How does an antibody grip a patch of greasy helical side chains interrupted by a polar loop and charged residues? It has to cover the hydrophobic surface while offering hydrogen bonds to any polar groups it takes away from water. That is the problem posed by this site on a nucleic acid-binding protein from Leptospira.

The target sequence is: MRIVLDANVIISALISNGLSHQVVDICIDDHEVFMSKALNTEVLNFFVRKVKTTIDEKHRIAKFLDELGPEIVPKGKPPVICRDKNDNHVLHLVQTCSARILISGDQDLLVLKKHEHTPILTPRQFLEVLNSGKLDGENFA

We begin with this antibody Fv: VH: QVQLQESGPGLVKPSETLSLTCTVSGFLVSGYVHHWVRQAPGKGLEWLGVIYRLGITKYNTPFTSRLTISVDTSKNQFSLKLSSVTAADTAVYYCARQVDIELAHWGQGTLVTVSS VL: EIVLTQSPDFQSVTPKEKVTITCRASQSVDTGLHWYQQKPDQSPKLLIKHASESVSGIPSRFSGSGSGTDFTLTINSLEAEDAATYYCQQSYQLLLTFGQGTKLEIK

Predicted complex (target, then binder):
């Protein structure tokens, strides 16, 4: 499937061993992940500013992001739906790559439930869909 | 079964480098977040530092100049080096694995004494 | 740095009594606070995660509550084997910190 992971899911996968970690590994192995410059920058800025990573560590993170999926240039006007403009760029990426799923832990995105035809799922909900083949009791194709 | 085991010299001379290894089993060391914690005799727990996925490290402030945490994926181990030790570094050293954000799995601990 | 202050430092308790240990954070840690038990000559053992969540294999007499800055570990009916030192620990932000510990002894 074509998947977009928001920045907090990617960050959590690197700094914790929770569901985000499992989801990112599944996506790397079995799915197509798409990235953007804005998404890459958001992840790198977290590590530089909050974790205070060294230059070598930053390079390793950048390499991981490059391997996670291709960086595409979003097309058209970005959506202006969320109050946090950082959330709108991820919806723009979802539109551009026609993502099947957006995986997020951000409540501002999750309250939308979907963007156009793309469901917005938590890491837990994504794992449940993979295990059952269903979303909200309906078949997921 | 998840297991962590500390190993290394029990006695280190002042000014030298304390070097410990944590051997892990039941999981791949590279896929998880690992911590070192120590406890001076009769004292509380002191967090030393963490190594994240991708080898990203963060150290407690008093140790930033003396502490190195690293991973050896070929041996399924992670390690601690603490340079320029003094008697104040005498402690039981624990390795621990993070699950989600808590330290759910601990090694048995190893006592390191710093004495001439 | 987030400082965790436990109360009391030491308590002598009678079996079957209810025991309450508190942990106060110098700033909010949301629910990113965990409790550990350490018996003499043993490594710490996780008792309660995320302020109030149970841990598999831990007796149900242990419970946790709180969020933000004020947290409580409760042992509802103390057993002799519960004589230990108890630590709170926050993982809400780097750098990780532990409380100073609370030692429980059996009368």

All structures and binding outcomes here are computed, not measured. HC and LC mark the antibody's heavy and light chains, each numbered sequentially, and residues without a prefix belong to the target. Each variant is compared with the parent sequence, the best design up to that point.

## HC position 33

Should we consider HC V33->S a downgrade? Yes, a large predicted downgrade. This CDR-H1 valine rests against I15, S16 and N17, with a backbone hydrogen bond to N17. Serine yields no reliable model of the complex, perhaps because its small, polar side chain cannot replace that packing.

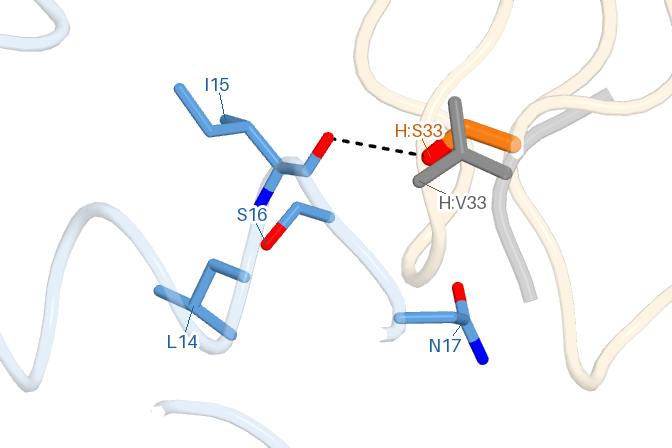
HC V33->S is shown near I15, S16 and N17, with the old side chain gray, the new one orange and target residues blue. Only one of the repeated predictions is pictured each time, with dashes for its possible hydrogen bonds; the text follows the consensus of the predictions, so the two can differ.

## HC position 98

If we make HC Q98->Y, do we lose affinity? No, we are predicted to gain it. In CDR-H3, glutamine's hydrogen bond to the I15 backbone gives way to tyrosine's packing against S16 and a backbone hydrogen bond to N17. Elsewhere, HC Y32 meets H21 and LC L94 meets K50, while HC G31 loses its bond to N17. The benefit may therefore be spread across the interface. We carry the edit forward.

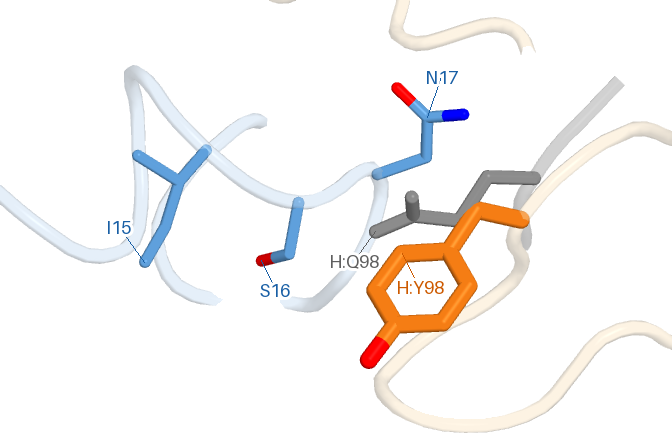
HC Q98->Y is shown with target I15, S16 and N17.

## HC position 100

Could HC D100->Y boost binding? No, the prediction is that it weakens binding sharply. Aspartate only grazes S16, N17 and G18, whereas tyrosine lies against G18 and L19. Added contact need not help: the ring may be too bulky here, or the lost charge may matter.

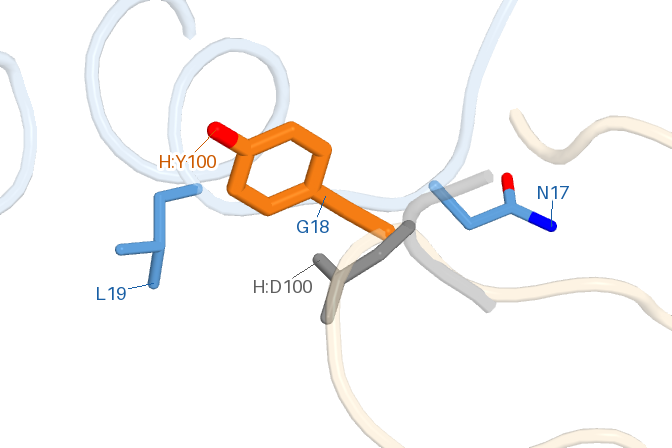
HC D100->Y is shown with target N17, G18 and L19.

## HC position 56

Does HC I56->Y reduce affinity? Yes, predicted affinity drops steeply. This CDR-H2 isoleucine fits against E57 and I61 on a target helix. The tyrosine variant cannot be placed with confidence, suggesting that a long aromatic side chain suits the space poorly.

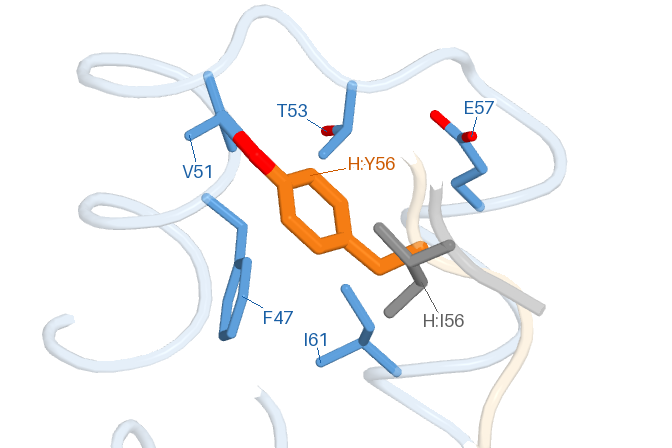
HC I56->Y is shown with target F47, E57 and I61.

## HC position 52 and LC position 94

Is HC Y52->W + LC L94->Y worth synthesizing for tighter binding? No, it is predicted to bind worse. Tryptophan keeps tyrosine's contact with I15 and adds F47 and V51, while HC K58 gains a hold on V51 and HC V99 reaches N17. At LC 94, however, leucine touches F46, K50 and V51, and tyrosine retains only V51. That loss may outweigh the gains, but we cannot blame either edit alone.

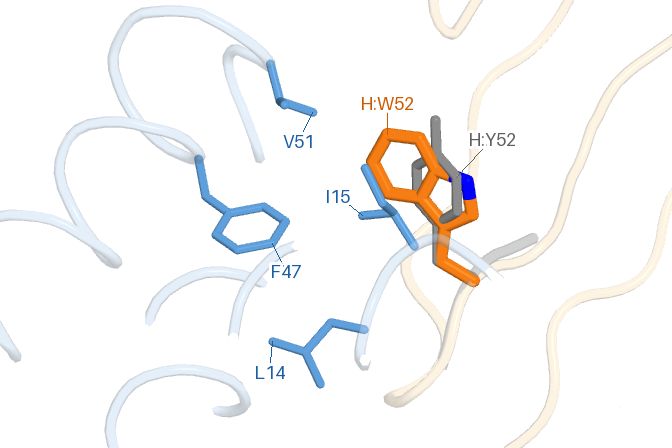
HC Y52->W is shown with target I15, F47 and V51.

## HC position 52 alone

Is HC Y52->V a step down from the parent sequence? Yes, the prediction is a downgrade. Valine still touches I15, but HC Y32 loses its packing with N17 and H21, and LC L94 leaves K50. New contacts from HC K58 to V51 and HC R97 to N17 apparently fail to compensate. Tyrosine may be the size that best seats the surrounding loops.

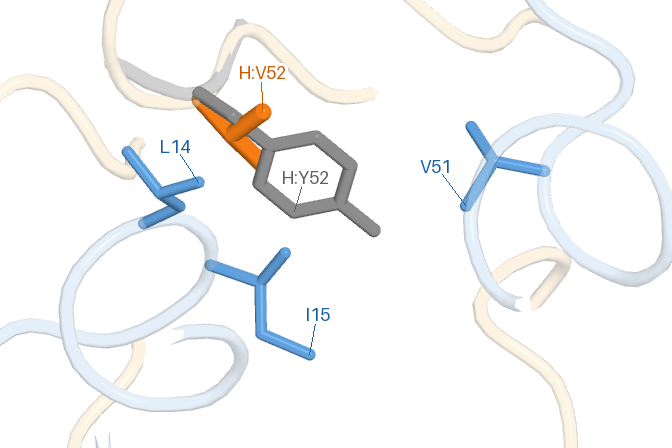
HC Y52->V is shown with target L14, I15 and V51.

## HC position 98 again

Do we lose affinity with HC Y98->L? No, modelled affinity rises. Leucine gives up tyrosine's packing on S16 and the backbone bond to N17, which it now merely brushes. Meanwhile, HC K58 hydrogen-bonds to the V51 backbone and HC I101 settles against G18. Position 98 may matter more for how it arranges its neighbours than for what it touches. Leucine enters the parent sequence.

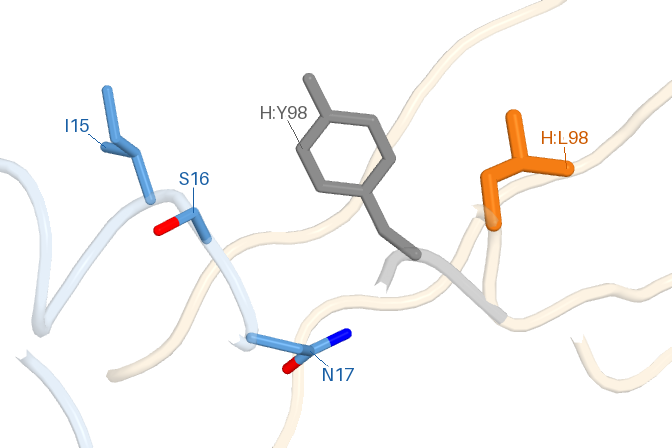
HC Y98->L is shown with target I15, S16 and N17.

## HC position 53

Could HC R53->F strengthen binding? No, binding is expected to stay level. Phenylalanine preserves the packing against L14 and H21 and the backbone bond to L14. It forfeits arginine's salt bridge to D25 and hydrogen bonds to A13 and H21, and the newly gained HC K58 bond and HC I101 contact also disappear. Arginine's polar contacts may only just repay the cost of shedding water. We keep the parent sequence.

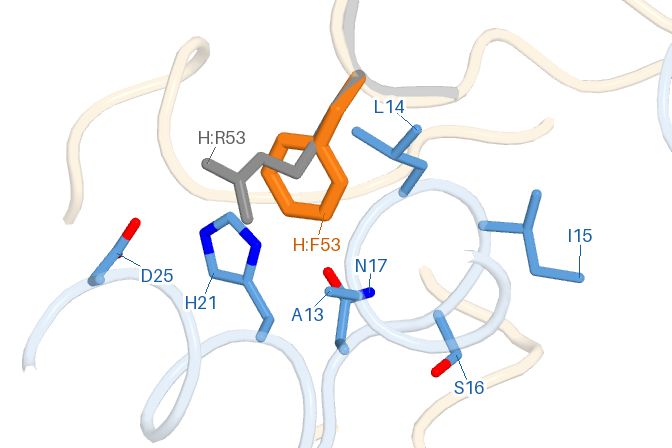
HC R53->F is shown with target A13, L14, H21 and D25.

## HC position 99

Does HC V99->D lower affinity? Yes, computed affinity falls. Valine has no lasting target contact, and aspartate only skims N17. HC L98 and HC D100 gain backbone bonds to N17, but HC I101 loses G18. The contacts do not clearly explain the result, though another negative charge beside HC D100 may disturb the loop.

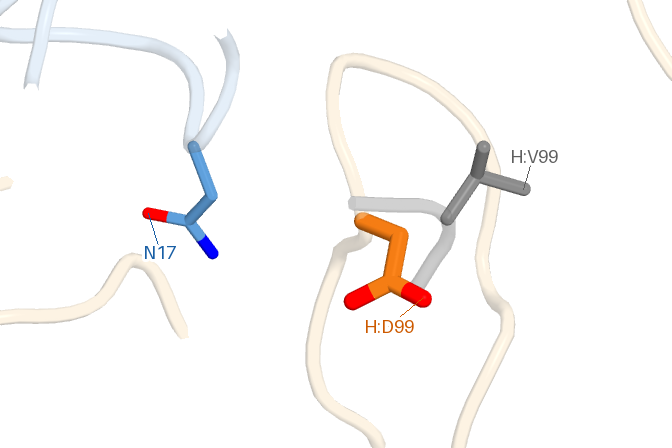
HC V99->D is shown with target N17.

## HC position 58

Is HC K58->F worth making if we want a tighter binder? No, it is predicted to bind far worse. Lysine lies against V51 and hydrogen-bonds to its backbone. Phenylalanine's ring cannot donate that bond, which may be why no dependable binding arrangement emerges.

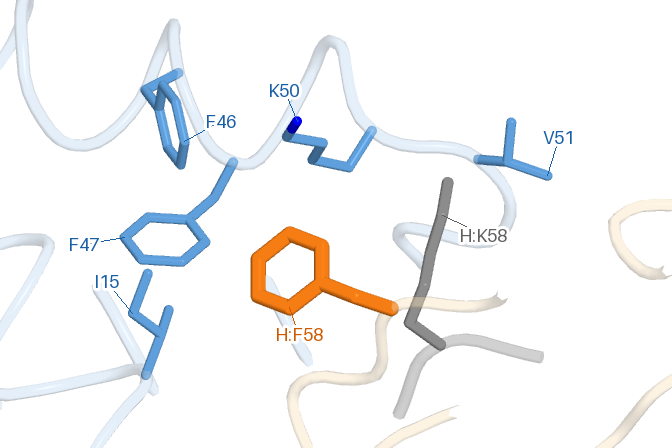
HC K58->F is shown with target F47, K50 and V51.

## HC positions 56 and 100

Should we count HC I56->K + HC D100->K as a downgrade? Yes, a severe one in the prediction. In the parent sequence, isoleucine nestles among F47, E57 and I61, while aspartate hardly reaches N17. The variant has no trustworthy pose. Burying a charge beside F47 and I61 could be costly, but the charge reversal in CDR-H3 may also contribute.

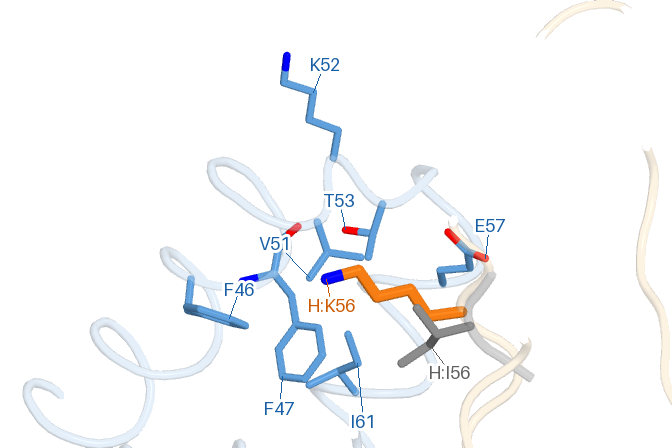
HC I56->K is laid onto the earlier design's pose, near target F47, E57 and I61.

## An isomer at HC position 56

If we make just HC I56->L, do we lose affinity? Yes, predicted affinity falls a long way. Leucine keeps F47, E57 and I61 and even adds T53, yet HC T57 loses its side-chain bond to E57 and HC K58 its bond to V51. Moving the side chain's branch point seems enough to unsettle the neighbours.

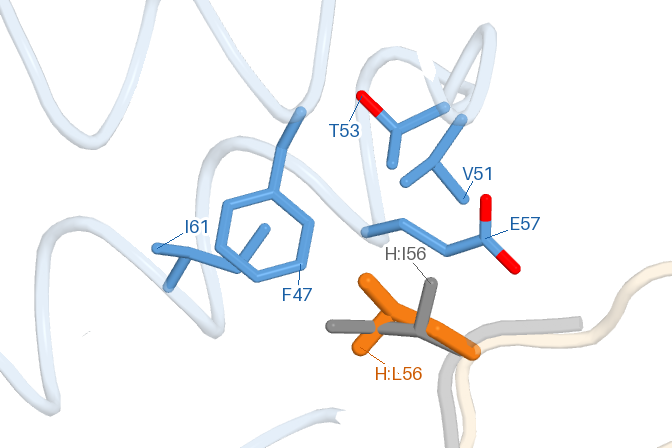
HC I56->L is shown with target F47, T53, E57 and I61.

## HC position 57

Could HC T57->N improve binding? No, it is expected to weaken it. Threonine hydrogen-bonds to target E57 through both backbone and side chain, its hydroxyl being a natural partner for a carboxylate. Asparagine keeps only the backbone bond, perhaps because its amide fits less well.

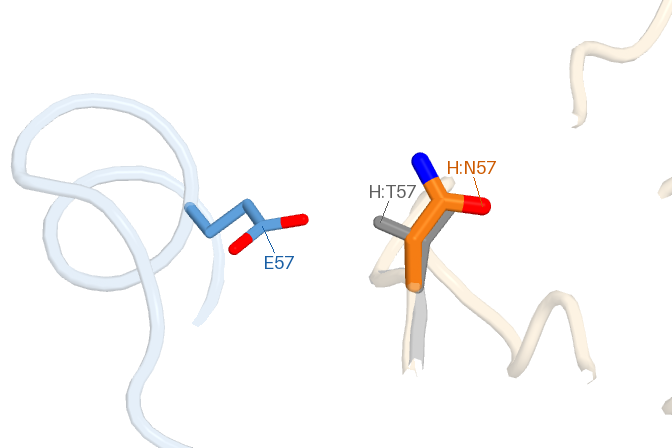
HC T57->N is shown with target E57.

## HC position 56 revisited

Does HC I56->Y reduce affinity now that the parent sequence carries HC L98? Yes, the predicted loss is again large. Isoleucine's contacts with F47, E57 and I61 give way to an uncertain pose, so the apparent misfit persists in this background.

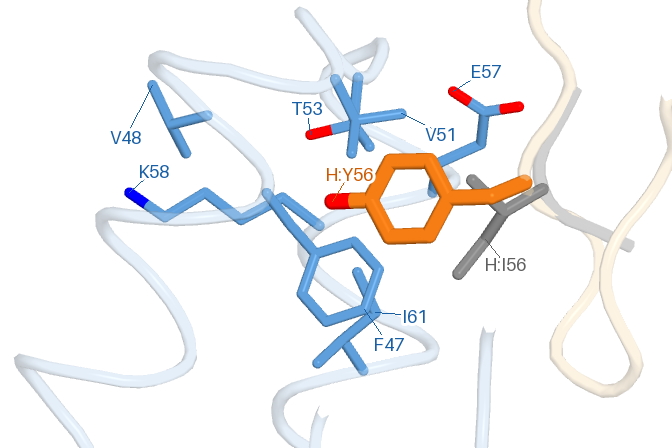
HC I56->Y is laid onto the earlier design's pose, near target F47, E57 and I61.

## HC position 54

Would HC L54->F be worth synthesizing for a tighter grip? No, modelled binding is much worse. Leucine sits in a hydrophobic cluster of L14, I61 and F64. Phenylalanine retains L14, F64 and the backbone bond to R60 but loses I61, and HC I56 parts from F47. A flat, rigid ring probably matches this surface less closely.

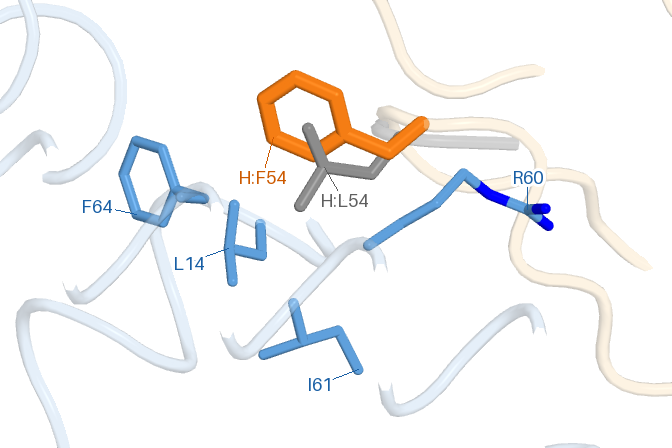
HC L54->F is shown with target L14, R60, I61 and F64.

## HC position 57 again

Is HC T57->H a downgrade from the parent sequence? Yes, it is predicted to be. Histidine keeps threonine's backbone and side-chain bonds to target E57, so the contacts leave the loss unexplained. Taken with asparagine, it suggests that threonine's compact, branched shape matters too.

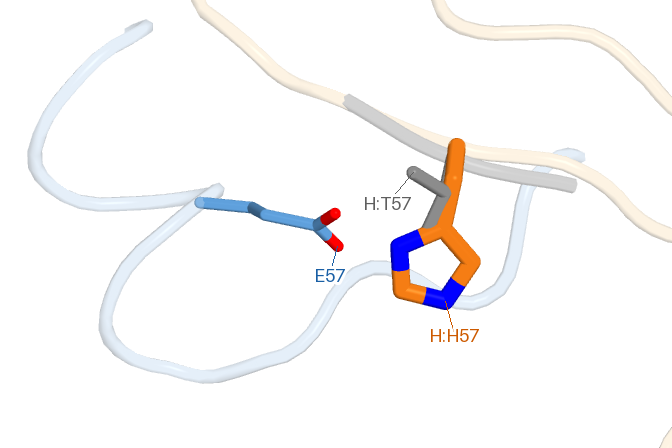
HC T57->H is shown with target E57.

## HC position 53 and LC position 93

If we make HC R53->F + LC Q93->D, do we lose affinity? No, we gain predicted affinity, and both edits are kept. Phenylalanine again holds L14 and H21 while dropping arginine's polar side-chain contacts, but this time the HC K58 bond survives. Since HC R53->F alone is predicted to be about neutral, the gain seems to need LC Q93->D, by itself or in combination. Neither residue at LC 93 steadily touches the target, so the mechanism is unclear.

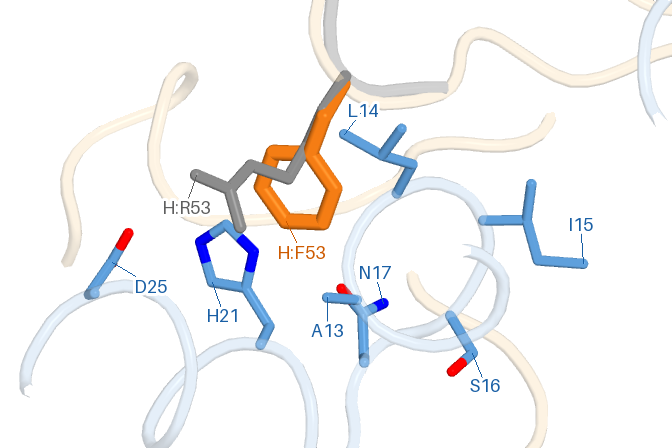
HC R53->F is shown with target L14, H21 and D25.

## What the predictions favor

The best design overall is: VH: QVQLQESGPGLVKPSETLSLTCTVSGFLVSGYVHHWVRQAPGKGLEWLGVIYFLGITKYNTPFTSRLTISVDTSKNQFSLKLSSVTAADTAVYYCARLVDIELAHWGQGTLVTVSS VL: EIVLTQSPDFQSVTPKEKVTITCRASQSVDTGLHWYQQKPDQSPKLLIKHASESVSGIPSRFSGSGSGTDFTLTINSLEAEDAATYYCQQSYDLLLTFGQGTKLEIK

It differs from the start by HC R53->F + HC Q98->L + LC Q93->D and is predicted to bind far better.

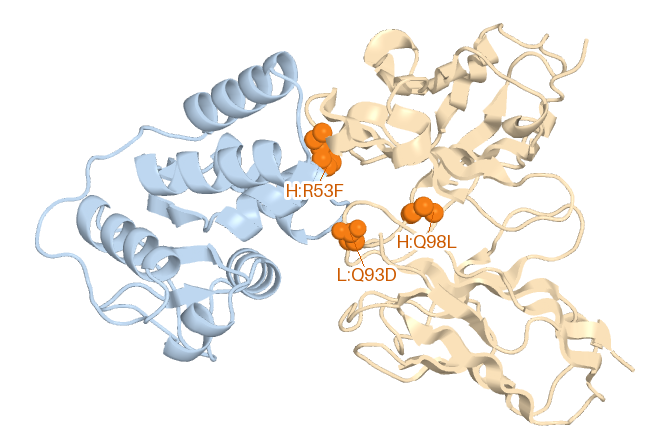
The whole final complex has the target in pale blue, the binder in pale orange and side chains that differ from the start as orange spheres.

The predictions favor an interface carried by CDR-H2, with closely fitted aliphatic side chains: HC L54 against L14, I61 and F64, and HC I56 against F47, E57 and I61. Beside them, they favor HC T57 bonding to E57 and HC K58 bonding to the backbone of K50 and V51. HC V33 and HC Y52 cover I15, and LC L94 covers F46, K50 and V51.

There is more freedom at HC 53, where arginine or phenylalanine can lie against L14 and H21. Away from close contact, the predictions prefer leucine at HC 98 and, alongside HC F53, aspartate at LC 93.

They argue against aromatic rings at HC 54, 56, 58 and 100, shrinking HC 33 or 52, enlarging HC 57, and placing aspartate at HC 99. Above all, they favor preserving the shape of the hydrophobic core, where even exchanging isoleucine for leucine is costly.